# Fitting a helical minibinder to an OmpH family protein

How do you hold on to a surface that is both greasy and charged? That is the problem posed by our site on an OmpH family outer membrane protein from a Flavobacteriales bacterium. Leucines, phenylalanines and a proline lie among acidic and basic side chains, so a binder has to cover hydrocarbon while accommodating the charges beside it.

Here is the target: MVKRNIMKKILLLFGILFALSSQAQKIAFVNTDKILEKIPEYKSAQEKLDALALQYQKEIEEKQDAINQLNASFQADKILLSKSMRIKRSEEVNKAEFELSELRKKYFGPKGNLFKERQKMVKPIQDKVYKAIQEMADSGRFAFVLDSSSEIAVLYYSDKYDKTDAVLKNLGYL

And here is our starting minibinder, 64 residues long: RVMETILARQARYMRRQAIRILRQLREQERRAAAGGDPDEAEIRRLRQELAEILEFFIYWSALR

The predicted pose of the binder on its target:
Amino acid sequence: MVKRNIMKKILLLFGILFALSSQAQKIAFVNTDKILEKIPEYKSAQEKLDALALQYQKEIEEKQDAINQLNASFQADKILLSKSMRIKRSEEVNKAEFELSELRKKYFGPKGNLFKERQKMVKPIQDKVYKAIQEMADSGRFAFVLDSSSEIAVLYYSDKYDKTDAVLKNLGYL
Amino acid sequence: RVMETILARQARYMRRQAIRILRQLREQERRAAAGGDPDEAEIRRLRQELAEILEFFIYWSALR
Repeated sequence: MVKRNIMKKILLLFGILFALSSQAQKIAFVNTDKILEKIPEYKSAQEKLDALALQYQKEIEEKQDAINQLNASFQADKILLSKSMRIKRSEEVNKAEFELSELRKKYFGPKGNLFKERQKMVKPIQDKVYKAIQEMADSGRFAFVLDSSSEIAVLYYSDKYDKTDAVLKNLGYL
Repeated sequence: RVMETILARQARYMRRQAIRILRQLREQERRAAAGGDPDEAEIRRLRQELAEILEFFIYWSALR
């Protein structure tokens, strides 16, 4: 007698197990802004970067004011100047404007001082946070972790799937 | 917050410079269309300056 009904039940069980294993992906949410706000090194880095940006802006404003005064003096004198002197005074203003443009690029450019200092100070902190998120995702068997502080339009997620505090505890800040 | 305010000031400055450069490139195009001699060195300089401004906006979004 063939045990066909038992084999059909076993095949059905394996089919159900395959279906369950291929079901919806497990998703967690973390708020990386809230995580970073709790990290003292991140706060210290932001304060240093704010001070540096303010220092750079003050230098640029001072040089811009000096150029504005130089140009205003040139315009006031212009009618009394020879042609060669008008050219010389104009080149002086243009040179100063070029030098200020180069300074703006040095401070705020894509390869400039502010960007380099941010990468130096902040990237190690971001790497630690990313590692803690990976460890949380692995232990909870999450397939994806979404950053709830991003511009992704998420209308709702339950507290069960908000893992922000779990990540903070892993980092030692809770 | 301070850095964001200062970067917004730099972005407004960079946008104003991009408008100036585009206007100057348009003047060079008008000169060439009228049969004049466009200043090729100036066109190259303007294009390089514009590329640097575009790089600023790309990297500015990464700073946020």

Every structure and effect we discuss is computed, not measured. The binder meets the site with two helices. We compare each design with the best one so far, which we call the reference.

## Along the first helix

We begin with two changes to the binder, isoleucine in place of Val2 and tyrosine in place of Gln10. The valine rests on the target's Asp50, while the glutamine hydrogen-bonds to its Gln57 and Arg104 and lies against Phe108.

With these changes, the predicted hold on the target tightens. Ile2 also reaches the target's Leu54, and Tyr10 trades the hydrogen bonds for packing against Arg104 and Phe108. Elsewhere, binder Leu7 meets target Leu114, and binder Phe56 meets target Pro110. Greater burial of nonpolar surface probably helps, though we cannot divide the credit. This design becomes the reference.

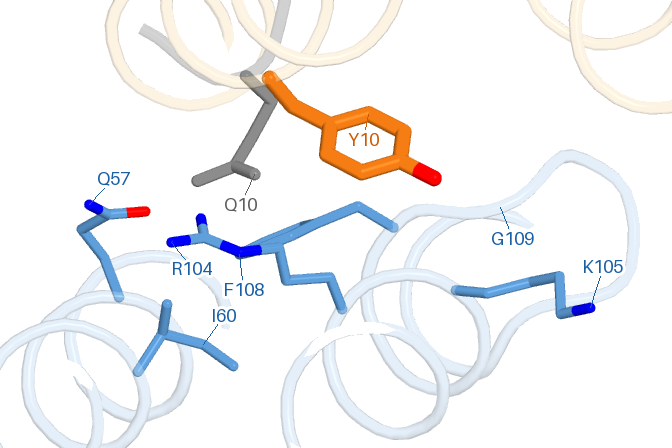
Tyrosine in place of binder Gln10, with the old side chain gray, the new one orange, and target residues including Gln57, Arg104 and Phe108 blue. Only one of the repeated predictions is pictured each time, with dashes for its possible hydrogen bonds; the discussion ignores those that don't recur across predictions.

## The second helix and the target's loop

Next come arginines in place of binder Glu52 and Phe56. The glutamate forms a salt bridge with the target's Lys105, and the phenylalanine covers Pro110 in the target's loop.

Following this pair, the complex shows severely impaired binding in the prediction, and no reliable pose emerges. Two new positive charges near a lysine, together with a lost ring, could explain it. We keep neither.

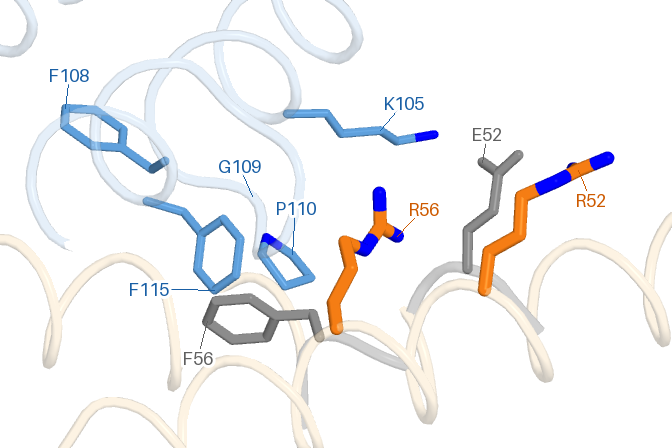
Arginines in place of binder Glu52 and Phe56, with target Lys105, Pro110 and Phe115.

Now take phenylalanine in place of binder Tyr59, which also leans on the target's Pro110.

With this change, the predicted affinity stays about where it was. The ring touches target Pro110 and Phe115, while binder Leu63 slips away from target Arg118. The hydroxyl seems to contribute little, and the reference stands.

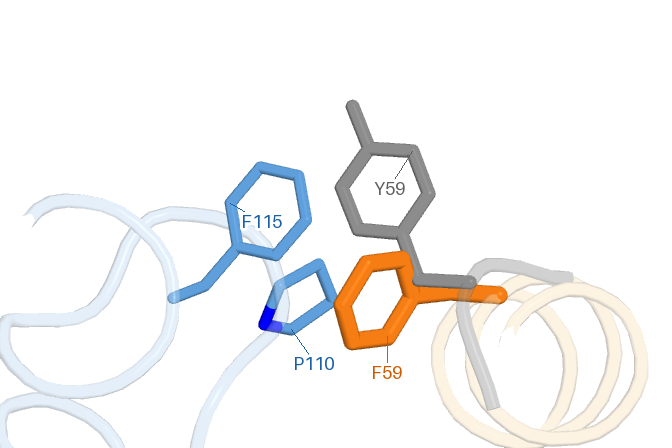
Phenylalanine in place of binder Tyr59, beside target Pro110 and Phe115.

## Side chains of the first helix

Consider alanine in place of binder Met3. The methionine sits among the target's Leu49, Asp50, Ala53 and Leu114, and its backbone hydrogen-bonds to Asp50.

The binder is now predicted to bind far less readily, and the model cannot place it with confidence. A methyl group presumably leaves empty much of the space that the long, flexible methionine fills. Met3 stays.

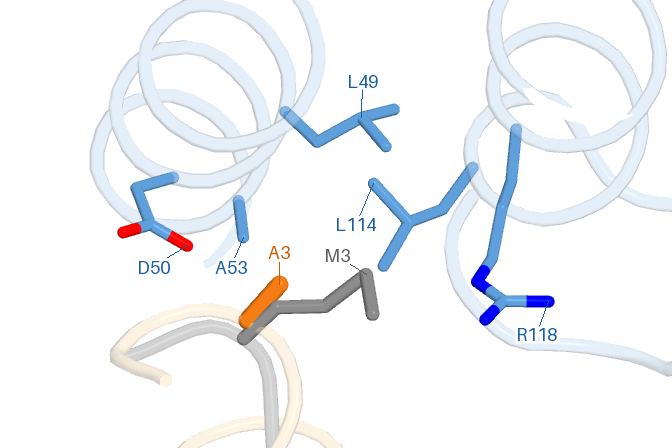
Alanine in place of binder Met3, with target Leu49, Asp50, Ala53, Leu114 and Arg118.

What about phenylalanine in place of binder Tyr10, whose ring lies against the target's Arg104 and Phe108?

In the calculation, this change appears to compromise binding, and the pose becomes uncertain. Only a hydroxyl is missing, and no hydrogen bond is assigned to it, so the contacts offer no explanation. We keep the tyrosine.

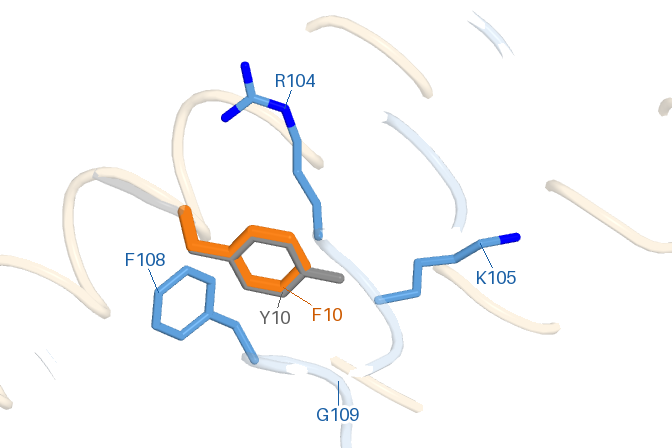
Phenylalanine in place of binder Tyr10, near target Arg104 and Phe108.

## The acids of the second helix

Here we have phenylalanine in place of binder Glu55, which rests against the target's Pro110.

With the ring there, the modelled hold loosens. Phe55 touches the same proline and finds no additional partner. The target's Lys111 is close by, so an acid may simply suit this spot better. The reference is unchanged.

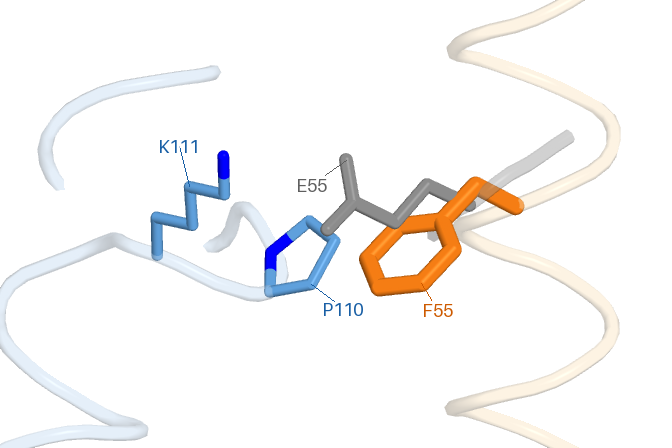
Phenylalanine in place of binder Glu55, beside target Pro110 and Lys111.

Then comes arginine in place of binder Glu52 on its own, at the salt bridge to the target's Lys105.

Following this single change, the complex shows greatly impaired predicted binding, with no dependable pose. The charge reversal is therefore damaging even with binder Phe56 intact, plausibly because arginine and lysine repel. Glu52 remains.

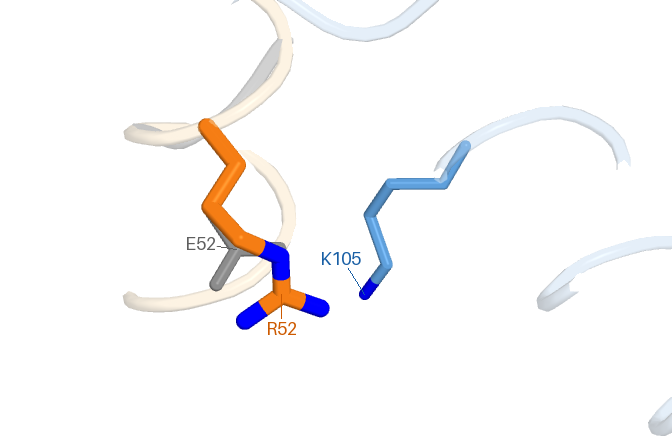
Arginine in place of binder Glu52, laid onto the reference pose beside target Lys105.

## The edges of the interface

At the binder's very tip, we have serine in place of Arg1, which only grazes the target's Asp50.

With serine, the predicted affinity rises sharply. Yet Ser1 merely grazes Asp50 too, so the contacts do not account for the gain. Serine often caps the start of a helix, where positive charge is unfavorable, but that is conjecture here. This is our new reference.

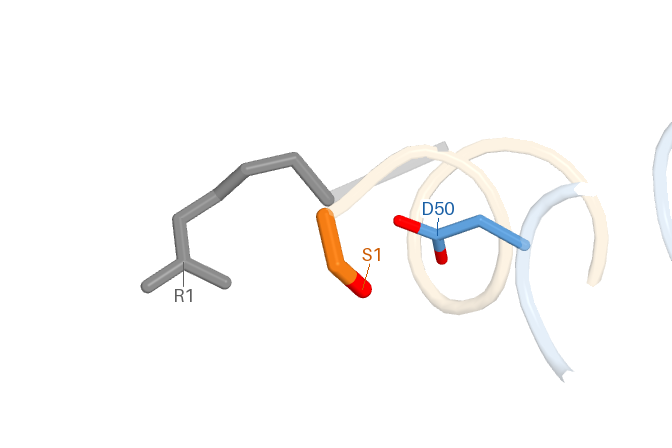
Serine in place of binder Arg1, near target Asp50.

Toward the other end of the chain comes lysine in place of binder Tyr59, which in this reference lies on the target's Pro110 and Phe115.

The binder is now expected to bind more readily. Lys59 keeps both contacts and adds a hydrogen bond to the backbone of Pro110. Binder Glu55 also gains a salt bridge to target Lys111, and binder Tyr10 reaches target Gly109. Lysine's hydrocarbon stem probably stands in for the ring, while its amine can reach a backbone carbonyl. We carry it forward.

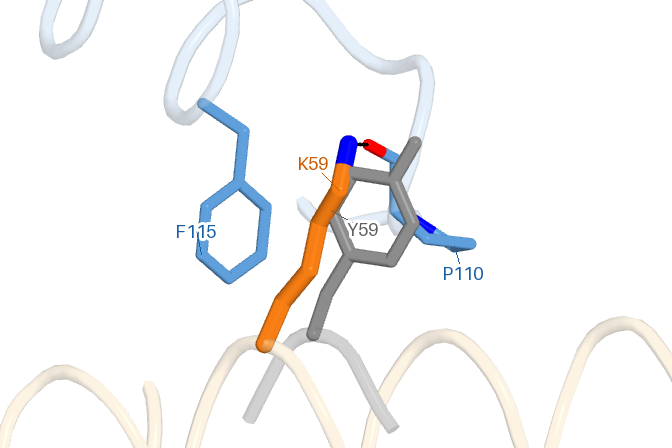
Lysine in place of binder Tyr59, with target Pro110 and Phe115.

Now for methionine in place of binder Glu52, the partner of the target's Lys105.

By the prediction, this change appears to be roughly neutral. Met52 lies along Lys105 and touches target Pro110, so packing may compensate for the lost salt bridge. That suggests arginine's trouble here is the charge it brings, more than the bond it removes. The reference keeps its glutamate.

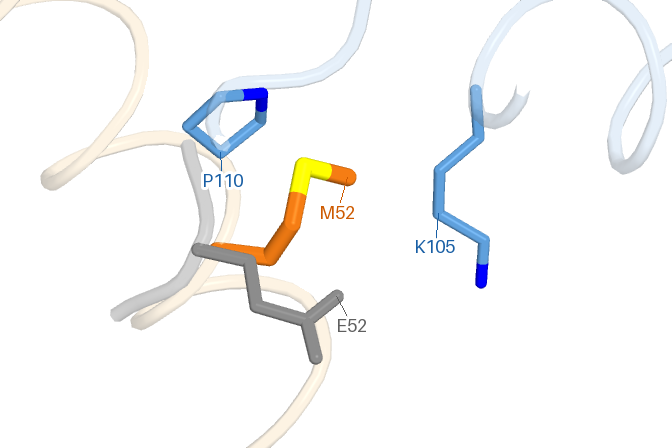
Methionine in place of binder Glu52, beside target Lys105 and Pro110.

## Around the target's hydrophobic patch

This design has tyrosine in place of binder Ile6 and glycine in place of binder Glu55. The isoleucine nestles among the target's Ala53, Leu54, Gln57 and Phe108. The glutamate touches its Pro110 and pairs with Lys111.

With both changes, the computed hold loosens. Tyr6 keeps the same neighbors, while Gly55 loses the salt bridge and scarcely reaches the proline. Crowding by the ring could be responsible, as could glycine's lost contacts and poor fit to a helix. Neither change is kept.

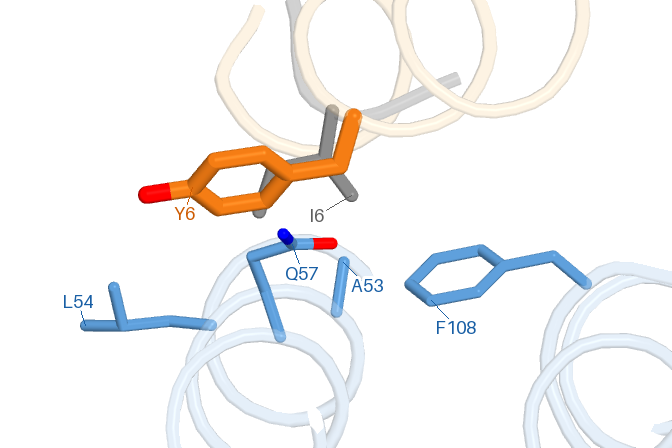
Tyrosine in place of binder Ile6, among target Ala53, Leu54, Gln57 and Phe108.

We see tyrosine in place of binder Ile6 again, now with asparagine in place of binder Met3. Here the methionine touches the target's Leu49, Asp50, Ala53, Leu114 and Arg118.

Following these changes, the modelled complex shows impaired binding. Tyr6 again keeps isoleucine's neighbors. Asn3 hydrogen-bonds to target Gln46, Asp50 and Arg118, but gives up Ala53 and Leu114. Binder Glu4 and Leu7 also gain contact with target Arg118, and binder Trp60 with target Phe115. So new contacts do not guarantee a gain. Lost nonpolar burial may outweigh them, although the tyrosine could equally be at fault. The reference stands.

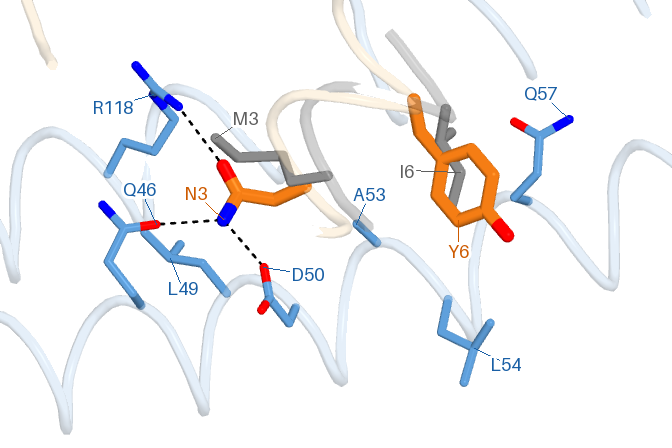
Asparagine in place of binder Met3 and tyrosine in place of Ile6, with target residues including Gln46, Asp50, Ala53, Leu54 and Arg118.

Next is valine in place of binder Phe56, whose ring spans the target's Pro110 and Phe115.

With valine, the predicted affinity falls steeply. Val56 reaches only the proline. The binder also loses its Glu55 salt bridge to target Lys111 and its Lys59 hydrogen bond to the loop. The large ring probably seats the helix so that these neighboring bonds can form, and we retain it.

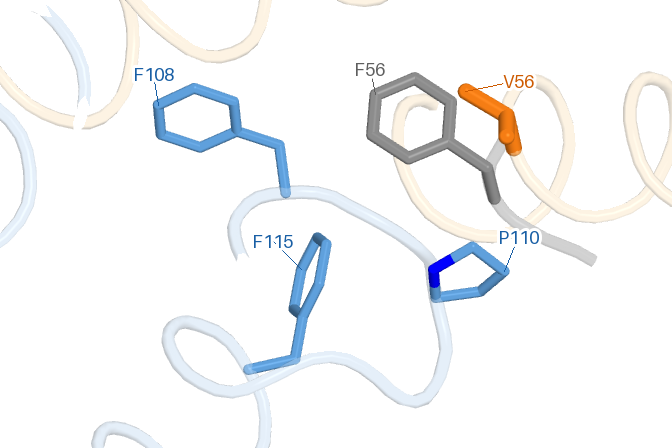
Valine in place of binder Phe56, with target Phe108, Pro110 and Phe115.

## Across the binding face

Take glutamine in place of binder Ile2, which rests on the target's Asp50 and hydrogen-bonds to it through the backbone.

The binder is predicted to bind much as before. Gln2 preserves both interactions and touches target Leu54. A backbone bond needs no particular side chain, which may explain the tolerance. Ile2 stays.

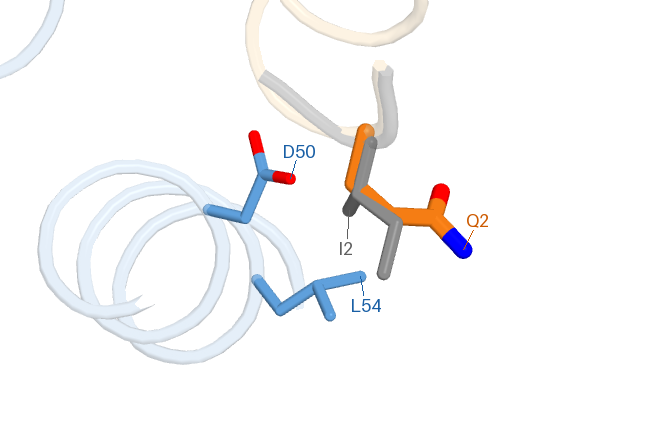
Glutamine in place of binder Ile2, beside target Asp50 and Leu54.

Now we combine glutamate in place of binder Arg9 with phenylalanine in place of binder Tyr10. The arginine pairs with the target's Glu61, and the tyrosine lies against its Arg104, Phe108 and Gly109.

In the model, the combination appears to be about neutral. Phe10 keeps the tyrosine's contacts, while Glu9 finds no lasting partner. Binder Met3 loses target Arg118, and binder Glu52 its bridge to target Lys105. Neither salt bridge looks essential here. Phenylalanine alone was costly in an earlier reference, so its effect seems to depend on the surrounding sequence. We keep the reference.

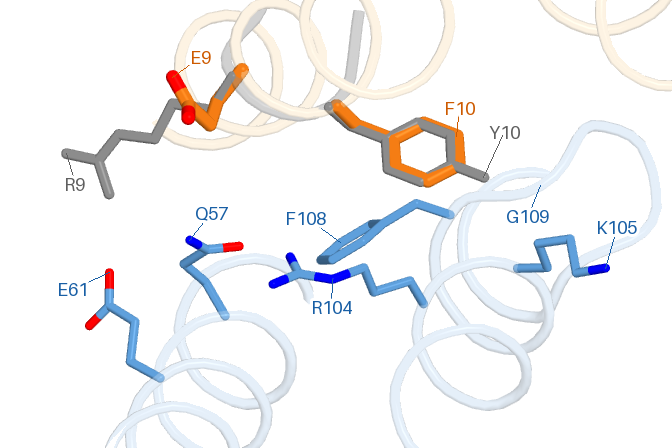
Glutamate in place of binder Arg9 and phenylalanine in place of Tyr10, with target Glu61, Arg104, Phe108 and Gly109.

Here we have histidine in place of binder Ile6 and tyrosine in place of binder Leu63. The isoleucine contacts the target's Ala53, Leu54, Gln57 and Phe108, and the leucine its Phe115 and Arg118.

With these two rings, the predicted hold loosens greatly. His6 loses Leu54, and Tyr63 loses Phe115. Binder Met3, Leu7 and Arg9 also part from target Ala53, Phe108 and Glu61, respectively. Flat, more polar side chains may fit poorly where branched hydrocarbons sat, but we cannot single out either change. Both are dropped.

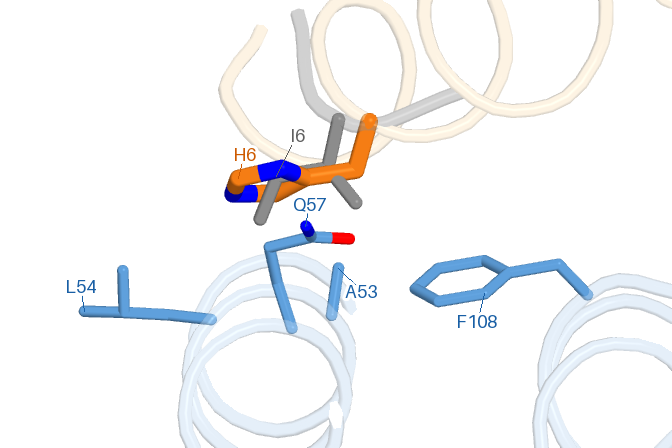
Histidine in place of binder Ile6, with target Ala53, Leu54, Gln57 and Phe108.

Consider lysine in place of binder Tyr10, the ring against the target's Arg104, Phe108 and Gly109.

Following this change, the complex shows much weaker predicted binding and has no trustworthy pose. Lysine removes the flat packing surface and probably brings positive charge too near the target's Arg104 and Lys105. Tyr10 stays.

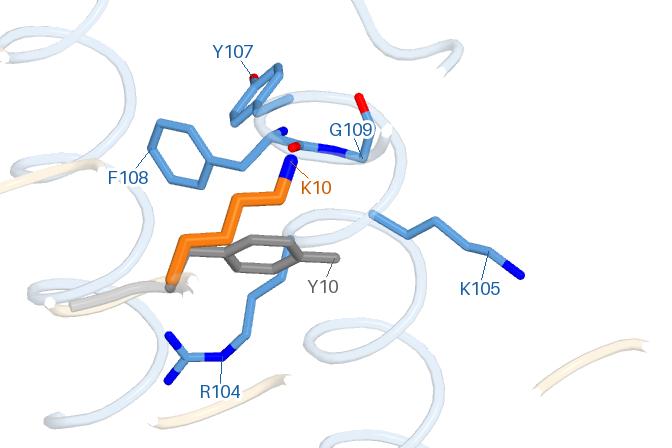
Lysine in place of binder Tyr10, laid onto the reference pose near target Arg104, Lys105 and Phe108.

## What the target asks of a binder

Our best design carries Ser1, Ile2, Tyr10 and Lys59. It is predicted to bind far better than the start, with a confidently modelled interface.

Its sequence is: SIMETILARYARYMRRQAIRILRQLREQERRAAAGGDPDEAEIRRLRQELAEILEFFIKWSALR

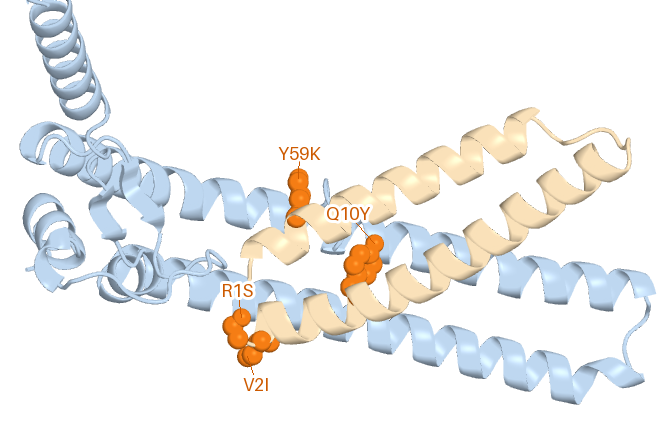
The final complex, with the target pale blue, the binder pale orange, and side chains that differ from the start as orange spheres.

On the binder's first helix, the predictions favor a long hydrophobic side chain at position 3, with methionine reaching the target's Leu49, Ala53 and Leu114. At position 10 they favor an aromatic ring, most dependably tyrosine, against the target's Arg104 and Phe108. Between them, binder Ile6 and Leu7 cover nonpolar surface. Every design with a ring at position 6 fares worse, though always alongside another change. Serine is strongly preferred to arginine at position 1, while position 2 accepts isoleucine or glutamine.

On the second helix, the predictions favor phenylalanine at position 56 and lysine at 59, both over the target's Pro110 and Phe115, with the lysine also bonding to the loop's backbone. They favor glutamate at 55, facing the target's Lys111, and accept glutamate or methionine at 52. Binder Leu63 completes the cover of target Phe115, though it is never changed alone.

Above all, the predictions argue against shrinking binder Met3 or Phe56, and against putting positive charge at binder positions 10 and 52, where the target's own basic side chains are close by.